The binder covers a patch of bacterial TolB where strands bearing aromatic and aliphatic side chains are bordered by loops rich in arginine and aspartate. It is a nanobody, and both chains are numbered sequentially rather than by an antibody scheme. All structures and changes in binding described here are computed, and none has been checked by experiment.

Target sequence: MIDTSPRWNPKTGKQLAFISDRTGSPQVYIMDDDGTNVQRVLNEGGQADSPAWSPDGQFIAYTWRPAGASSSDVYIMDIATKQILQLTRGNGSNEAPAWAPDSRHITFQSNRTGRWEVWIMNIDGSSEIQVSKGGGRSPSWSK

Starting nanobody: DVQLQASGGGSVQAGGSLRLSCVASQNIDGMIVLGWYRQVPGSQRERVALILDDGIVYAGSVEGRFTISRDNAKNSIYLQMNNLKPEDSAVYYCRAVDDNDYWGQGTQVTVSS

Predicted structure:
């Protein structure tokens, strides 16, 4: 049982995130360490997974595929306000967010070019840049 | 509505072992959280050990000494506590969560030095 999800808010150490599919599909939950305030990150149907805390502890990023959709997009939730922002909007499937150490850039995987490549964007979803390439040979991927 | 009945507490000398049991009145297969918490009077309740759908989490103070487990056929959650210390003395509460949050009544653990 290798844990593939980040557990603890890295800033506070007082919140944990986990995935459960016991409601019929994978969903992301957060809970305070003392056992209070269990909540689902997203109250919509579909499948949510790949949670990742920002290093500054202010956000959690995740992948969501709406019910009936064939593709996924990257989202973040502001922990303090519970507001959710969709960062990618189609153009293939966009998945598996990870945070840069500055908490202001997010990498993700996308198949928008016809194969899976790594992309980076700002926290508001702007400035999507492909950072891996398959042009004639596979480049080294870097963070 | 799910009721949880905790048992297995008692008094033990430091270095000893106890096993706590928690029996649910209904099936626990669908629970998203199963766990044990503890509380000393006048203090906040603290997490001891959880079974989550995607892994098991222990408090740092008990890791390596305590083991949480479940037996779905018996609707039961267990906490094996080894190498007990006086700091482990508390009321231990089991918990289960689905759409609702269920807590057991607690069982007292007292560890003397």
């Amino acid at each position: 049982m290798i844990d593939t999800s980040p557990r603890w808010n890295p800033k506070t150490g007082k919140q944990l995130a986990f995935i459960s599919d016991r409601t019929g599909s994978p969903q992301v939950y957060i809970m305070d360490d003392d056992g209070t305030n269990v909540q689902r990150v997203l109250n919509e149907g579909g499948q949510a997974d790949s949670p990742a805390w920002s290093p500054d502890g202010q956000f959690i990023a995740y992948t969501w595929r709406p019910a009936g959709a064939s593709s996924s997009d990257v989202y973040i939730m502001d922990i303090a306000t519970k507001q959710i922002l969709q960062l990618t909007r189609g153009n293939g499937s966009n998945e598996a967010p990870a945070w840069a150490p500055d908490s202001r850039h997010i990498t993700f995987q996308s198949n928008r070019t016809g194969r899976w490549e790594v992309w980076i964007m700002n926290i508001d979803g702007s400035s999507e840049i492909q950072v891996s390439k398959g042009g004639g040979r596979s480049p080294s991927w870097s963070k | 509505d799910v009721q949880l009945q905790a048992s297995g507490g008692g008094s033990v000398q430091a270095g000893g072992s106890l096993r706590l049991s928690c029996v649910a009145s209904q099936n626990i297969d669908g629970m998203i959280v199963l766990g044990w918490y503890r509380q000393v009077p006048g203090s906040q309740r603290e997490r001891v050990a959880l079974i989550l759908d995607d892994g098991i989490v222990y408090a740092g103070s008990v890791e390596g000494r305590f083991t949480i487990s479940r037996d779905n056929a018996k609707n039961s959650i267990y906490l094996q506590m080894n190498n007990l210390k006086p700091e482990d003395s508390a009321v231990y509460y089991c918990r289960a969560v689905d759409d609702n949050d269920y807590w057991g009544q607690g069982t007292q653990v007292t560890v003397s030095s």

Initially, CDR1 lies over target Phe18, Arg22, Tyr29 and Met31, while CDR2 reaches Arg7, Trp8 and the stretch from Phe18 to Arg22. Framework residues and CDR3 meet the target loop from Asp33 to Gly35. Each mutant is built on, and compared with, the best design so far, called the template.

## Mutant 1: D53Q

The D53Q mutation is thought to leave the binder less able to bind TolB. Binder Asp53 hydrogen-bonds to target Ser20 and forms a salt bridge with Arg22. Glutamine keeps the Ser20 bond and removes a repulsion with target Asp21, but gives up the bridge. That loss probably dominates, even though binder Asp98 now pairs with Arg22.

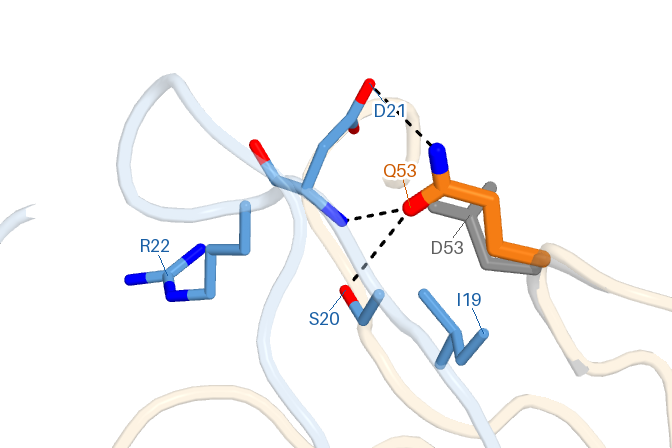
D53Q beside target Ser20, Asp21 and Arg22, with the old side chain gray, the new one orange and target residues blue. Each close-up shows one of several predicted models, with close polar atoms joined by dashes; the text counts only contacts that most of the models share.

## Mutant 2: R95V

In a word, the prediction for R95V is better. In CDR3, Arg95 hydrogen-bonds to the backbone of target Gly35, whereas valine makes no lasting contact. However, binder Tyr37 gains hydrogen bonds to the backbone of target Asp33 and Gly35, and binder Leu52 reaches target Arg7. Removing the long, charged side chain may let the framework settle against the loop. This mutant becomes the template.

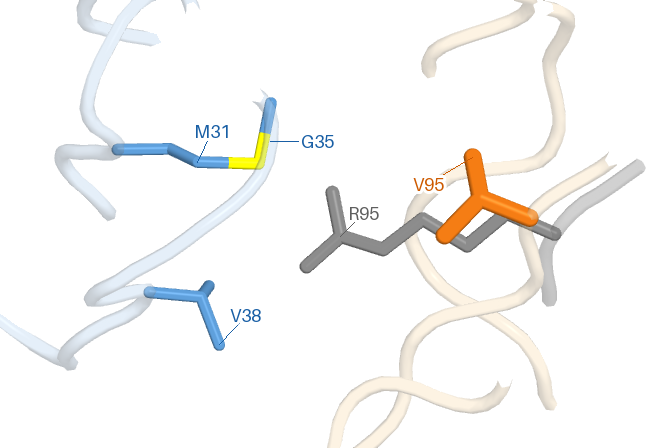
R95V with target Met31, Gly35 and Val38.

## Mutant 3: L50I

L50I yields a binder predicted to grip the target less firmly than the template does. Either side chain at this CDR2 position only grazes target Leu16 and Met31, but binder Leu52 loses contact with target Arg7. Branching nearer the backbone may shift CDR2, although the contacts explain little.

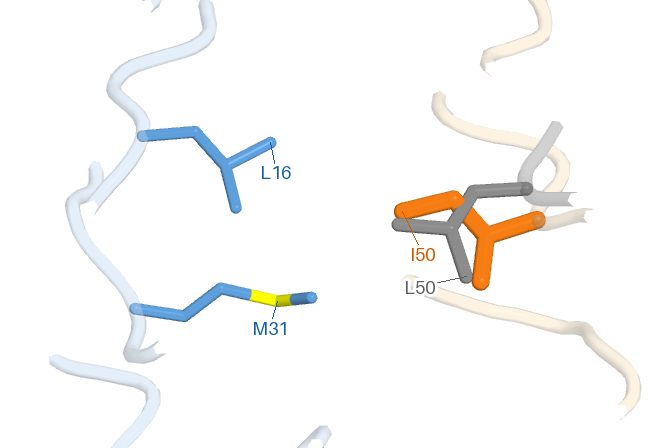
L50I with target Leu16 and Met31.

## Mutant 4: M31Q, L52F, D54W

There is reason to expect that M31Q, L52F and D54W together make binding much weaker. In the template, binder Met31 bonds through its backbone to target Arg22, Leu52 rests against target Arg7, Leu16 and Phe18, and Asp54 forms a salt bridge with Arg7. The mutant cannot be placed reliably. Lost charge and added bulk in CDR2 are plausible causes, but their effects cannot be separated.

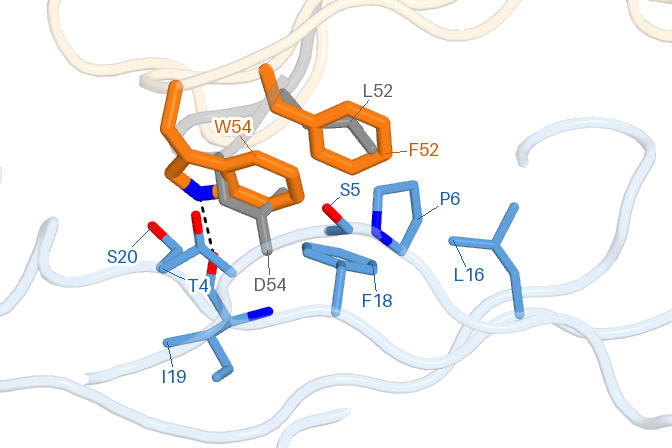
D54W and L52F with target residues including Leu16, Phe18 and Ile19.

## Mutant 5: V97A

The V97A variant is thought to be better able to bind TolB. In CDR3, Val97 lies against target Val38, which alanine only brushes. Binder Ile32 now meets Val38, suggesting that the smaller residue makes room for CDR1. V97A joins R95V in the template.

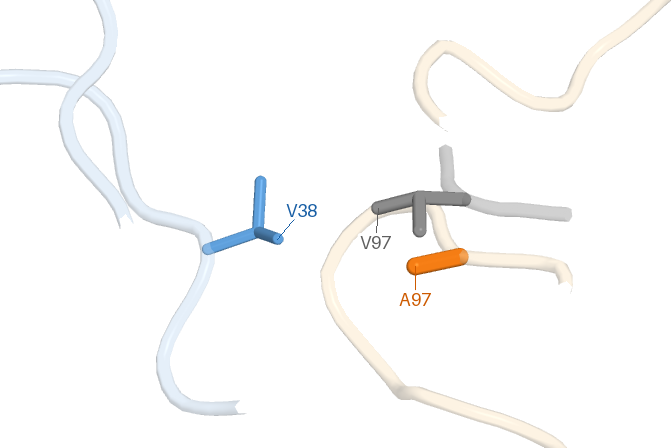
V97A beside target Val38.

## Mutant 6: G30D

The computed effect of G30D is best summed up as neutral. In CDR1, Gly30 lies at the edge of target Arg22. Aspartate hydrogen-bonds to that residue through its backbone, and binder Val57 gains contact with target Trp8. The new carboxylate forms no salt bridge, which may explain the lack of benefit. The template keeps glycine.

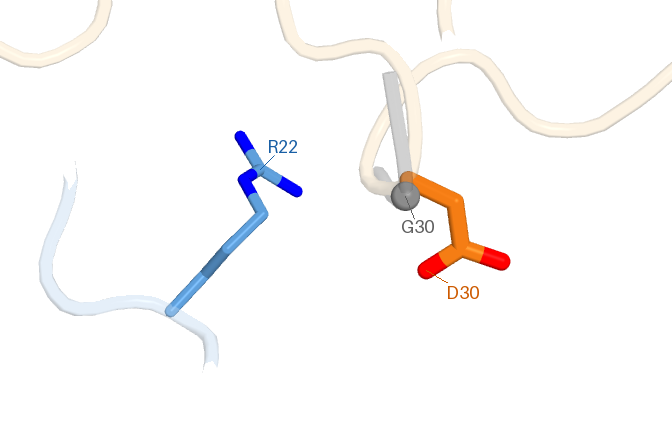
G30D beside target Arg22.

## Mutant 7: L52P, G55R, D99G

Combining L52P, G55R and D99G yields a binder expected to hold the target far less firmly than the template does. Beforehand, binder Leu52 covers target Phe18, Gly55 has no stable partner and Asp99 skims target Val38. No dependable binding arrangement emerges for the mutant. Proline could distort CDR2, but this combination cannot single out a cause.

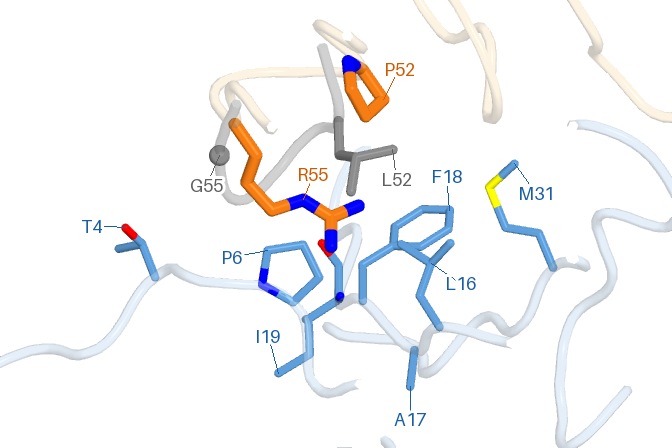
L52P and G55R laid onto the template's pose, near target Pro6, Leu16 and Phe18.

## Mutant 8: V33I

There is reason to expect that V33I makes binding much weaker. In CDR1, Val33 nestles among target Phe18, Met31 and Val38. Isoleucine retains Phe18 and Met31 but loses Val38, and a backbone hydrogen bond to target Arg22 moves from binder Asp29 to Gly30. The site appears so closely fitted that an extra methylene group displaces the loop.

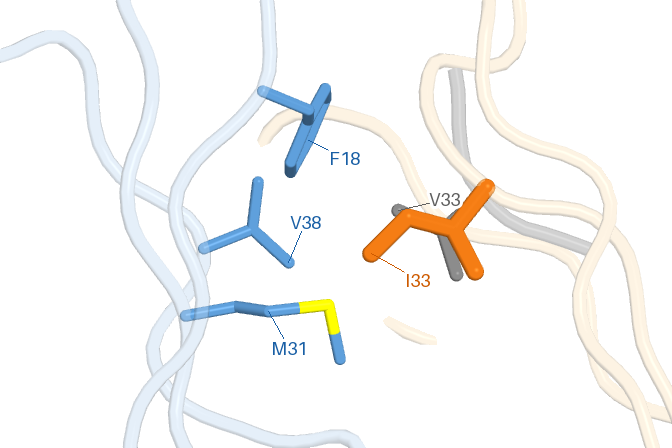
V33I among target Phe18, Met31 and Val38.

## Mutant 9: G55R

G55R alone is thought to leave the nanobody less able to bind. Unlike glycine, arginine reaches target Ser5 and hydrogen-bonds to it. Meanwhile, neighboring binder Asp54 loses its contact with target Phe18 and its bond to the Ile19 backbone, and binder Ile32 leaves target Val38. The new peripheral contact seems to come at the expense of more valuable ones.

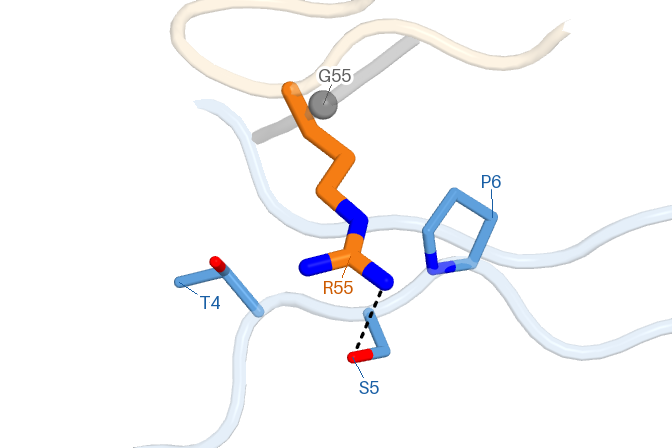
G55R with target Thr4, Ser5 and Pro6.

## Mutant 10: G30W

A one-word summary of the prediction for G30W is neutral. Tryptophan, like glycine, makes only glancing contact with target Arg22, and the remaining interface is unchanged. The ring probably lies outside the binding surface. The mutation is not retained.

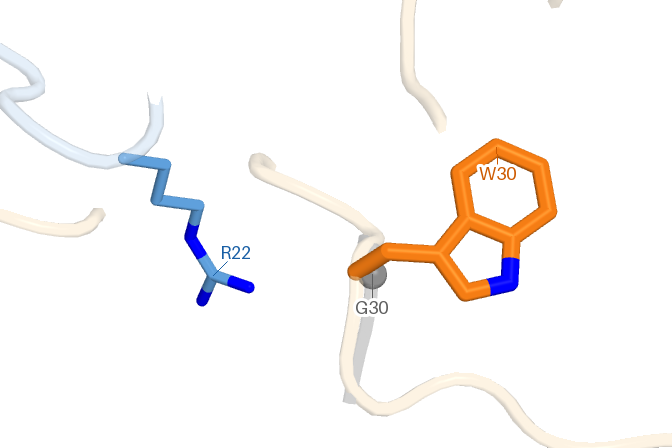
G30W beside target Arg22.

## Mutant 11: G55S, V95R, A97V

G55S, V95R and A97V yield a binder modelled to grip far less firmly than the template. Binder Val95 and Ala97 lightly touch target Gly35 and Val38, respectively, and Gly55 has no persistent contact; after mutation, the binder's placement is uncertain. Reversing both earlier gains probably contributes. Serine may add a penalty, since it alone distinguishes this mutant from the starting nanobody.

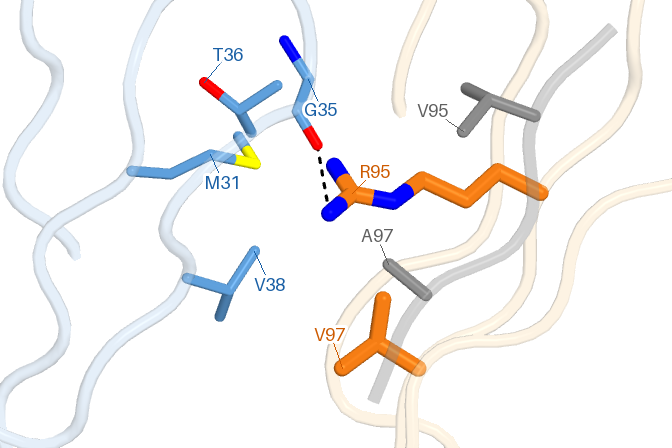
V95R and A97V with target Met31, Gly35, Thr36 and Val38.

## Mutant 12: G30Y, M31W, V95L

There are grounds to expect that G30Y, M31W and V95L together make binding stronger. In CDR1, Tyr30 remains marginal to target Arg22, and Trp31 preserves the backbone bond to it. In CDR3, Leu95 sits against target Gly35, which valine scarcely reaches. Leucine may fill this space without arginine's charge and length, but its contribution is not isolated. All three mutations enter the template.

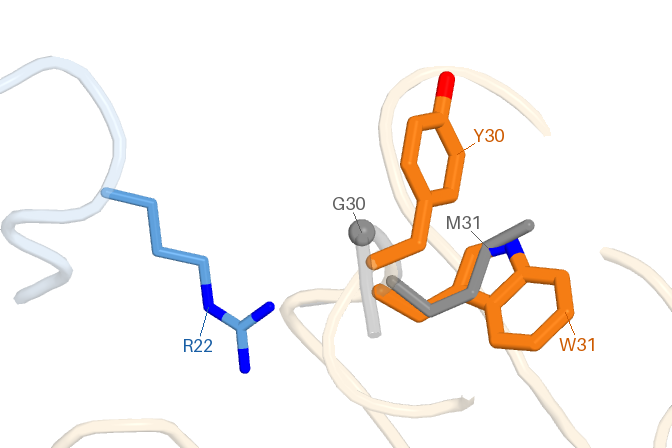
M31W and G30Y beside target Arg22.

## Mutant 13: D53S, D54E, A59W

The variant carrying D53S, D54E and A59W is thought to be far less able to bind. Template Asp53 and Asp54 pair with target Arg22 and Arg7, respectively, while binder Ala59 has no regular partner. The mutant gives no trustworthy model of the complex. Serine removes a charge and glutamate extends another, which could disrupt both pairings, although the tryptophan may also matter.

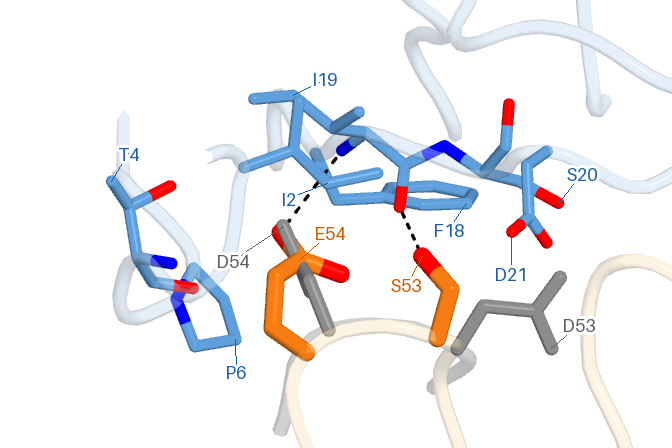
D54E and D53S with target residues including Phe18, Ile19, Ser20 and Asp21.

## Mutant 14: D101W

Put briefly, the predicted outcome of D101W is far worse. In CDR3, Asp101 rests against target Thr36. Tryptophan extends this contact to Asn37 and Val38, but binder Leu95 parts from target Gly35. The ring may prop CDR3 away from the loop, though the contacts hardly account for so large an effect.

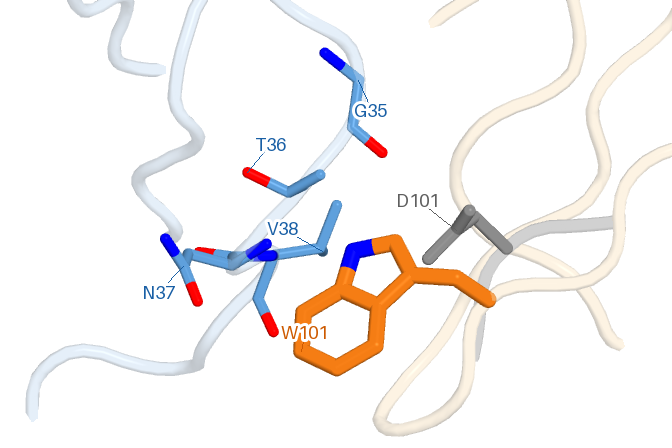
D101W with target Gly35, Thr36, Asn37 and Val38.

## Mutant 15: D53L, D54M, D99S

D53L, D54M and D99S yield a binder predicted to hold TolB far less firmly than the template does. Neither leucine nor methionine can reproduce the CDR2 salt bridges to target Arg22 and Arg7, or the hydrogen bonds to Ser20 and the Ile19 backbone. Binder Asp99 only borders target Val38, so the CDR2 changes are the likelier cause. This remains an inference, as the mutations come together and the mutant's position on the target is unresolved.

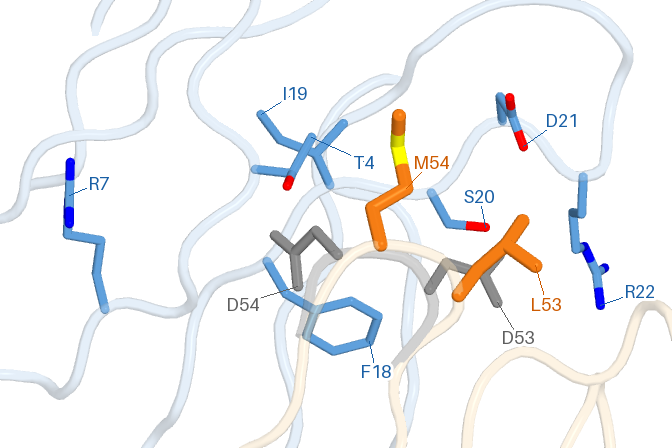
D54M and D53L with target residues including Arg7, Ile19, Ser20 and Arg22.

## Final design and target preferences

The best design is mutant 12, which differs from the start by G30Y, M31W, R95L and V97A. It is predicted to bind far better than the starting nanobody, and its interface is modelled with confidence.

Final nanobody: DVQLQASGGGSVQAGGSLRLSCVASQNIDYWIVLGWYRQVPGSQRERVALILDDGIVYAGSVEGRFTISRDNAKNSIYLQMNNLKPEDSAVYYCLAADDNDYWGQGTQVTVSS

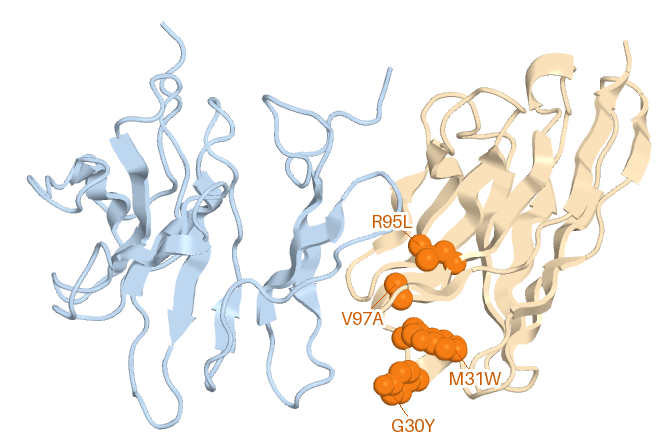
The final complex, with the target pale blue, the binder pale orange and the side chains that differ from the start as orange spheres.

The predictions favor a closely fitted hydrophobic center flanked by acidic anchors. Binder Ile32, Val33, Leu50 and Leu52 together cover target Phe18, Met31 and Val38, and even isoleucine is disfavored at positions 33 and 50. Binder Asp53 and Asp54 supply short, negative side chains for target Arg22 and Arg7, and the adjacent position 55 is best left as glycine.

Near target Gly35 and Val38, the models favor an uncharged aliphatic residue at binder position 95 and a small one at 97, with framework Tyr37 bonding to the target backbone. Binder position 30 tolerates varied side chains, and position 31 engages through its backbone. The changes to avoid, on these predictions, are removing the CDR2 charges, enlarging Val33, and adding bulk at positions 55 or 101, where new contacts come at the cost of established ones.